# Shaping a minibinder for a haloacid dehalogenase-like hydrolase

How can one small protein suit both an oily surface and a charged one? That was the problem posed by this haloacid dehalogenase-like hydrolase from Eubacteriales, whose site combined helices rich in aromatic and aliphatic side chains with loops full of polar groups. Oily groups gain from being buried, while polar ones need partners to replace the water they lose.

Here is the target: MNAFDFDKTIYDGDSTADFYFFCLKRHKKIIFLAPSLIAAFFKFYVFKKGTKTEFKEVMYRFLRFCNIDKDLKDFWSVNKNKIKQFYLKQKKSDDVIISASPEFLLKPVCNELEIINLIASRVDCKTGKYSGINCHGKEKVRRFYEIFGKDTKVEEFYSDSYSDTPMAEIAKRAYLVKQDKLFDWDFNE

And here is the starting binder, 67 residues long: GAEELRRGAEAFQYFFSLVEKLQDVEDPAPADEAELFSAFFDVVGFLRRFARDMGLDADDSDSQSDF

Predicted structure:
């Protein structure tokens, strides 16, 4: 089986950011959460207080203004064309999408692509609260083996970021994705 | 530098003043709404440049891209 990161890998951009701004346009009152989000940004990134999860939970407060089922449906109807051609040409039904993005966000487009295997961050689509660890780095490997077992072979792994080196290490071959170009994974990074 | 920090502070102050003015208005005039969103995107632009200059972009799923 092959494993793929989603954002900036098989999707052209950041799907969480795209969804946030899509919802902001539809639910104008989200703009009034911005002061709290700005404060959370400075708390975490400048003053080095709290956790990234705490920052993301402040950002996800926008979900409280959403009609989540309709917003997700409409969002993907506009943005599914941002799935990259290199992926569409090779996709297989046993592919694994493994991402730090929320499961609730990625599930509809995975269904459209007929991809059953989605491993992503468990975020409540109404409250924005995490139930578990952010699905990144070594946690991707833990979640992969939890579902498939340690004897499962990853033939190919694709990602845009060396933060995914733990996943790349368990794959027979790993590729760094830059836009639409593939490069051999550099394990010295 | 100092000039960019000053422009950033002005962008924040202007945006927050618009939030205070408009947060209790049920149906803002289109021009006020456009100005509020324009001021918001100016603040977002500053924060994205600030984060990039400080090397805070370490994760492809990092929420800093939401600014």
């Amino acid at each position: 089986m092959n494993a793929f990161d989603f954002d900036k890998t098989i999707y052209d951009g950041d799907s969480t950011a795209d969804f946030y701004f899509f919802c902001l346009k539809r639910h104008k009152k989200i703009i009034f959460l911005a002061p709290s989000l700005i404060a959370a940004f400075f708390k975490f990134y400048v003053f080095k207080k709290g956790t990234k999860t705490e920052f993301k939970e402040v950002m996800y407060r926008f979900l409280r203004f959403c009609n989540i089922d309709k917003d997700l449906k409409d969002f993907w109807s506009v943005n599914k064309n941002k799935i990259k051609q290199f992926y569409l040409k090779q996709k297989k039904s046993d592919d694994v999408i493994i991402s730090a993005s929320p499961e609730f966000l990625l599930k509809p487009v995975c269904n459209e692509l007929e991809i059953i295997n989605l491993i992503a961050s468990r975020v409540d689509c109404k409250t924005g609260k995490y139930s578990g660890i952010n699905c990144h780095g070594k946690e991707k490997v833990r979640r992969f083996y939890e579902i498939f077992g340690k004897d499962t072979k990853v033939e190919e792994f694709y990602s845009d970021s060396y933060s995914d080196t733990p996943m790349a290490e368990i794959a027979k071959r790993a590729y760094l994705v830059k836009q639409d170009k593939l490069f051999d994974w550099d394990f010295n990074e | 530098g100092a000039e960019e920090l000053r422009r950033g502070a002005e962008a924040f102050q202007y945006f927050f003043s618009l939030v205070e003015k408009l947060q209790d208005v049920e149906d803002p005039a289109p021009a006020d709404e456009a100005e509020l969103f324009s001021a918001f995107f100016d603040v977002v632009g500053f924060l994205r440049r600030f984060a990039r200059d400080m090397g805070l972009d370490a994760d492809d799923s990092d929420s800093q891209s939401d600014f």

Every structure and binding outcome here is a prediction, with no experimental measurement behind it. Each candidate was made from the best design so far and compared with it.

## Ala51 to Leu and Asp62 to Asn

So here's the deal with Ala51 to Leu plus Asp62 to Asn: predicted binding stayed about the same. In the binder's second helix, Leu51 kept alanine's contact with target Phe41 and also reached Tyr45. In the binder's tail loop, Asn62 gave up a salt bridge to target Lys52, resting against Lys52 and Lys56 instead. A gain may have cancelled a loss, and neither mutation was kept.

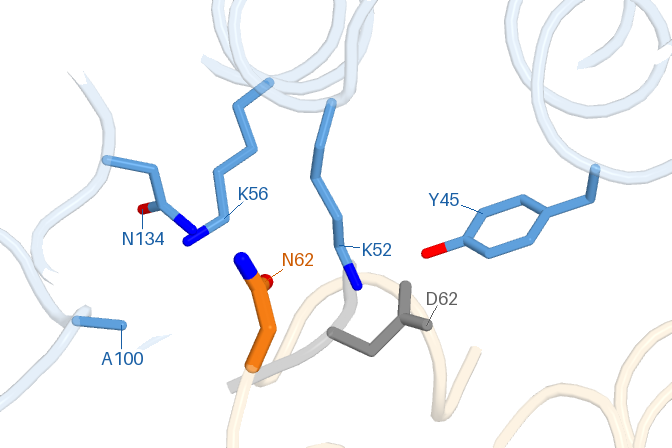
Asp62 to Asn, with the old side chain gray, the new one orange, and target residues including Lys52 and Lys56 blue. These views use one predicted model apiece and draw its polar contacts as dashes; the description keeps to bonds found in a majority of the models.

## Gln23 to Leu

Following Gln23 to Leu, computed affinity decreased. Gln23, in the first helix, had lain against target Phe32. Leucine might seem a natural partner for that ring, but this candidate could not be placed reliably, leaving the loss unexplained. Glutamine stayed.

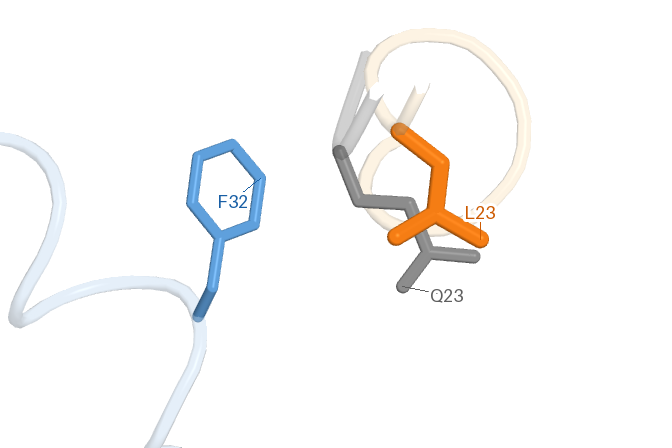
Gln23 to Leu beside target Phe32, with the variant laid onto the earlier design's pose.

## Gln64 to Ile

The sequence containing Gln64 to Ile was predicted to bind more tightly, and became the best design so far. Glutamine at this tail position had leaned on target Tyr45, whereas isoleucine only grazed Phe41 and Tyr45. A nonpolar side chain may have suited those aromatic neighbors, though such light contacts explained little.

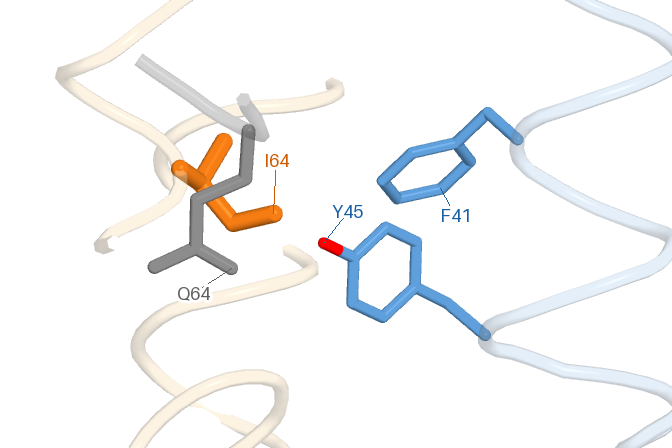
Gln64 to Ile near target Phe41 and Tyr45.

## Ile64 to Val

Relative to that design, Ile64 to Val seemed to leave modelled complex formation unaffected. One carbon smaller, valine still brushed target Tyr45 but no longer reached Phe41, suggesting that this touch mattered little. Ile64 remained.

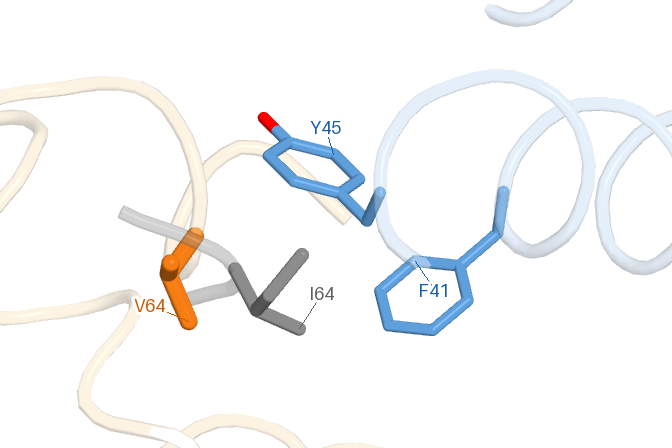
Ile64 to Val near target Phe41 and Tyr45.

## Phe50 to Trp and Asp57 to Val

Under Phe50 to Trp with Asp57 to Val, predicted binding was far worse. Phe50, in the second helix, had sat against target Phe41 and Val46, while Asp57 in the tail had skimmed Tyr45. No trustworthy arrangement emerged for the candidate. The larger ring or the lost charge could have been responsible, and both mutations were dropped.

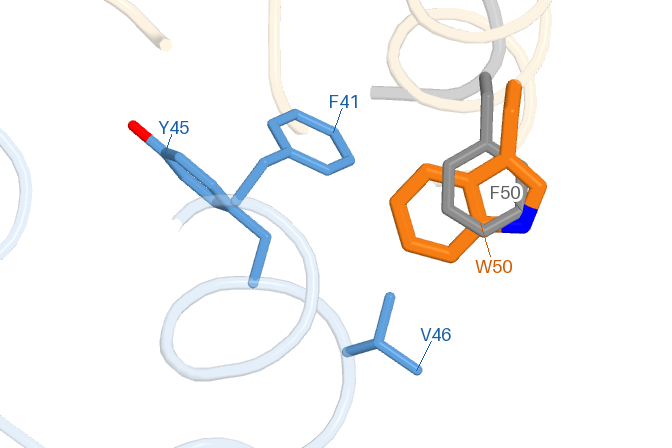
Phe50 to Trp with target Phe41, Tyr45 and Val46.

## Phe16 to Glu and Phe40 to Ile

Here's the deal with Phe16 to Glu plus Phe40 to Ile: the candidate was predicted to bind far worse. Phe16, in the first helix, had covered target Pro35 and Ile38. Phe40, in the second, had nestled among target Phe21, Leu24, Ile31 and Ala34. The new complex was too uncertain to read, but removing two rings and adding a charge plausibly spoiled the hydrophobic face. Neither mutation could be blamed alone, and neither was kept.

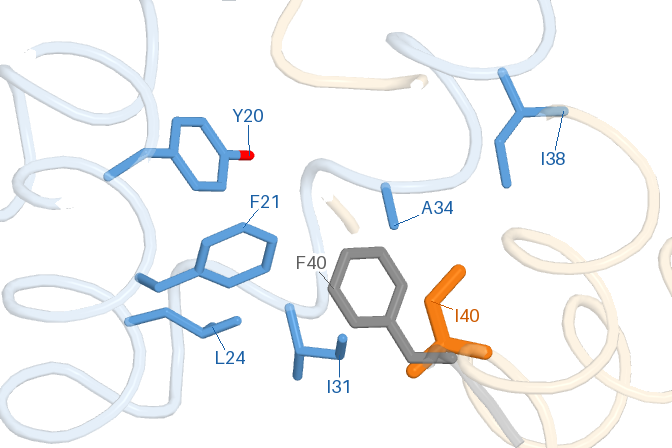
Phe40 to Ile among target Phe21, Leu24, Ile31 and Ala34.

## Phe40 to Tyr

Following Phe40 to Tyr, computed affinity increased greatly. The ring held on to target Leu24, Ile31 and Ala34, exchanged Phe21 for Tyr20, and formed a hydrogen bond with Tyr20. Notice that tyrosine adds only a hydroxyl, which apparently found a polar partner while the ring stayed in oily surroundings. Tyr40 was carried forward.

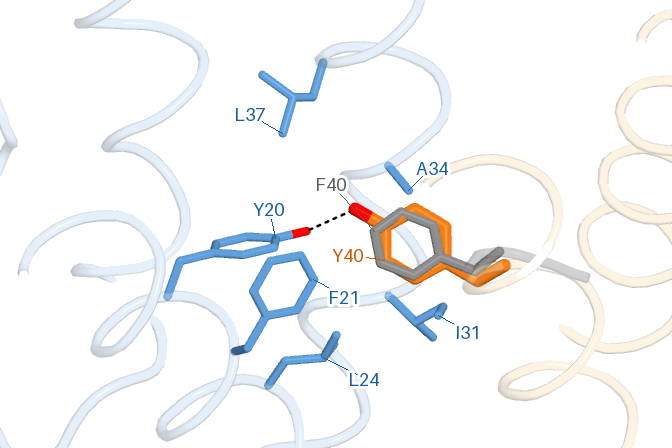
Phe40 to Tyr among target Tyr20, Leu24, Ile31 and Ala34.

## Phe16 to Asn

The sequence containing Phe16 to Asn bound with roughly unchanged tightness in the prediction. Asparagine lost target Ile38 and scarcely reached Pro35. Among other shifts, binder Leu47 picked up Ile38 and binder Asp62 formed a salt bridge with target Lys52, perhaps compensating. Phe16 stayed, although its ring looked dispensable.

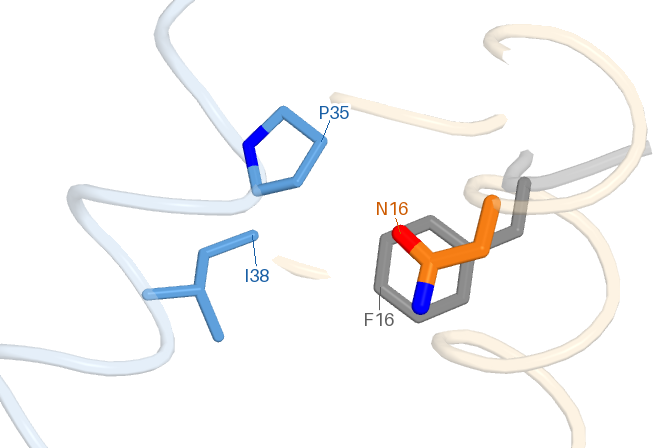
Phe16 to Asn beside target Pro35 and Ile38.

## Tyr40 to Phe and Asp66 to Trp

Relative to the best design so far, Tyr40 to Phe with Asp66 to Trp seemed to disfavor modelled complex formation. Phe40 lost the hydrogen bond to target Tyr20. In the tail, Asp66 had paired with target Lys8 while sitting near the like-charged Asp14; tryptophan instead contacted target Ala17, Tyr20, Phe21, Leu37 and Met59. Given the earlier single mutation at position 40, the missing hydroxyl probably hurt, while tryptophan's own effect remained unknown. Both were set aside.

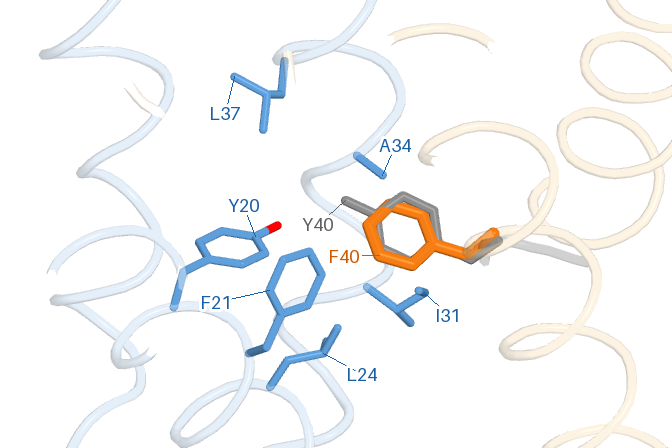
Tyr40 to Phe among target Tyr20, Phe21, Leu24 and Ile31.

## Asp66 to Pro

Under Asp66 to Pro, predicted binding was better. Proline surrendered the salt bridge to target Lys8, escaped the repulsion from Asp14, and settled against Tyr20, Phe21, Leu37 and Met59. Binder Asp57 also gained a hydrogen bond to target Tyr45 and a salt bridge to Lys52. Hydrophobic burial and a stiffer tail may both have helped, and Pro66 was kept.

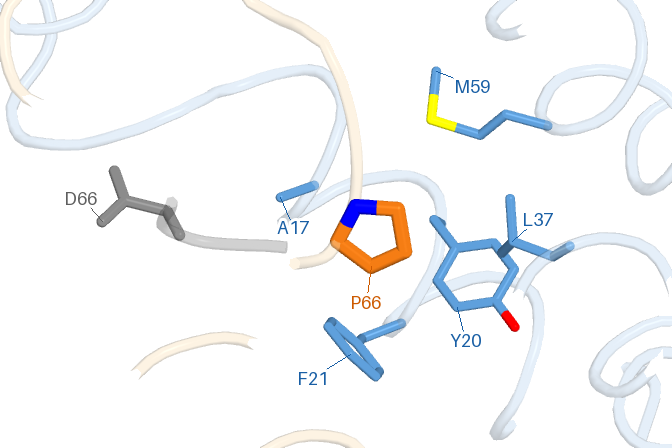
Asp66 to Pro near target Tyr20, Phe21, Leu37 and Met59, with the old binder laid onto the new pose.

## Phe15 to Leu

As for Phe15 to Leu, this candidate was expected to bind worse. From the first helix, phenylalanine had spanned target Ile31, Ala34, Pro35 and Ile38, while leucine made only glancing contact with Ala34 and Ile38. Being hydrophobic was apparently insufficient without the ring's reach, so Phe15 stayed.

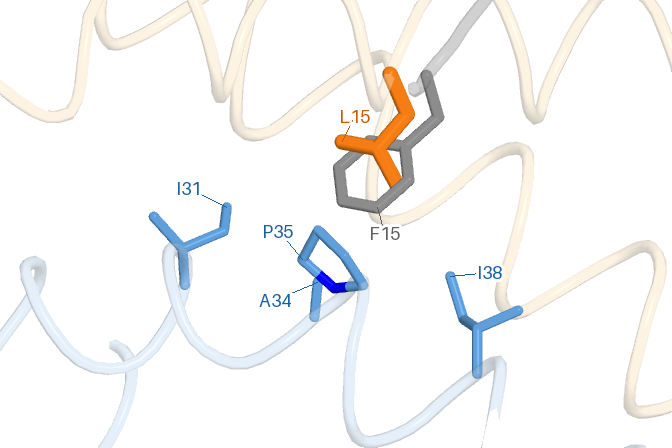
Phe15 to Leu against target Ile31, Ala34, Pro35 and Ile38.

## Phe12 to Ile and Ile64 to Gln

Following Phe12 to Ile with Ile64 to Gln, computed affinity increased, and both were carried forward. Position 12, in the first helix, touched target Phe42 before and after. Ile64 had by now lain against target Tyr45 and Lys56. Glutamine instead fitted against target Thr16, Ala100 and Ser101, hydrogen bonding to Lys56 and the Ala100 backbone. Binder Ser63 also gained a hydrogen bond to target Lys8.

Remember that replacing this same glutamine had helped earlier. The intervening mutations may have repositioned the tail so that the amide found polar partners, although its contribution could not be separated from that of Ile12.

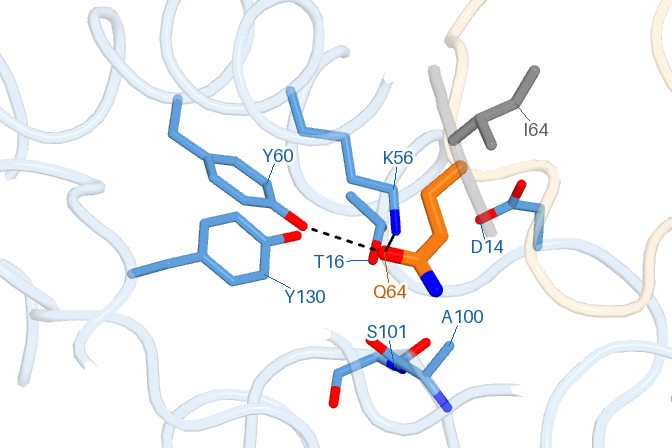
Ile64 to Gln among target Thr16, Lys56, Ala100 and Ser101.

## Tyr40 to Met and Gln64 to Phe

The sequence containing Tyr40 to Met and Gln64 to Phe was predicted to bind far more loosely. Methionine retained target Leu24 and Ile31 but lost Tyr20 and Ala34. Phe64 touched target Thr16, Phe55 and Met59, without glutamine's bonds to Lys56 and Ala100. Losing hydrogen bonds at both positions plausibly contributed, in unknown shares, and the pair was discarded.

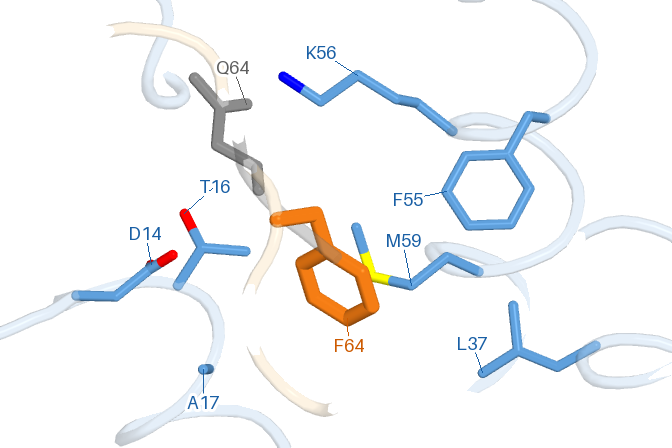
Gln64 to Phe with target Thr16, Phe55, Lys56 and Met59.

## Gln64 to Asn

Relative to the best design so far, Gln64 to Asn seemed to leave modelled complex formation about the same. The shorter amide kept a hydrogen bond to target Lys56 and traded the one to Ala100 for others to Asp14 and Ser101. Binder Asp57 and Asp60 lost polar contacts, possibly offsetting any gain. Gln64 remained.

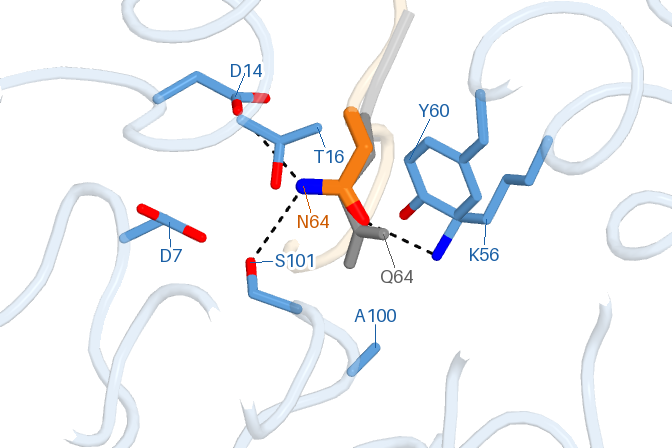
Gln64 to Asn among target Asp14, Thr16, Lys56 and Ser101.

## Leu56 to Ile and Asp60 to Asn

Under Leu56 to Ile with Asp60 to Asn, both in the tail, predicted binding was essentially unaffected. Isoleucine met target Phe41 and Tyr45, as leucine had. Asn60 lost the salt bridge to target Lys52, kept the hydrogen bond to His136 and added a backbone hydrogen bond to Ser161. It looked like an even exchange, and neither mutation was adopted.

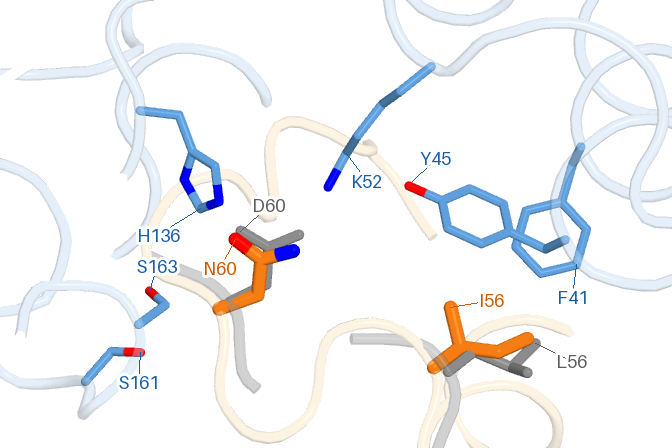
Asp60 to Asn and Leu56 to Ile with target Phe41, Tyr45, Lys52, His136 and Ser161.

## Phe12 to Ile, Phe40 to Tyr and Asp66 to Pro together

The best design overall differed from the start by these three mutations. It was predicted to bind far better, with a confidently modelled interface.

Its sequence was: GAEELRRGAEAIQYFFSLVEKLQDVEDPAPADEAELFSAYFDVVGFLRRFARDMGLDADDSDSQSPF

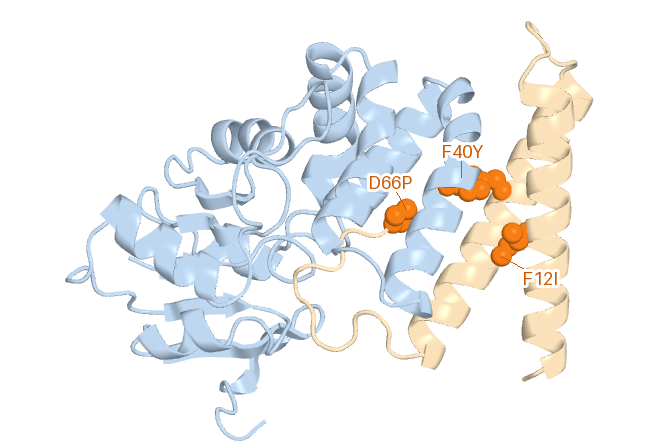
The whole final complex, with the target pale blue, the binder pale orange, and side chains that differ from the start as orange spheres.

So what did this target want? On the binder's helices, the predictions favored a hydrophobic face, with a broad ring at position 15 and, most clearly, a tyrosine at 40 that could hydrogen bond to target Tyr20. Binder position 16 tolerated asparagine, and 12 accommodated isoleucine.

In the binder's tail, they favored proline over aspartate at 66, against the target's oily patch around Phe21 and Met59. With that in place, either glutamine or asparagine suited position 64, bonding to target Lys56.

The predictions argued against leucine at binder positions 15 or 23, and against Trp50 combined with Val57. Every candidate that gave up Tyr40 or removed the ring there also fared worse, though always alongside another mutation. Overall, they favored covering the oily helices fully while giving buried polar groups a partner.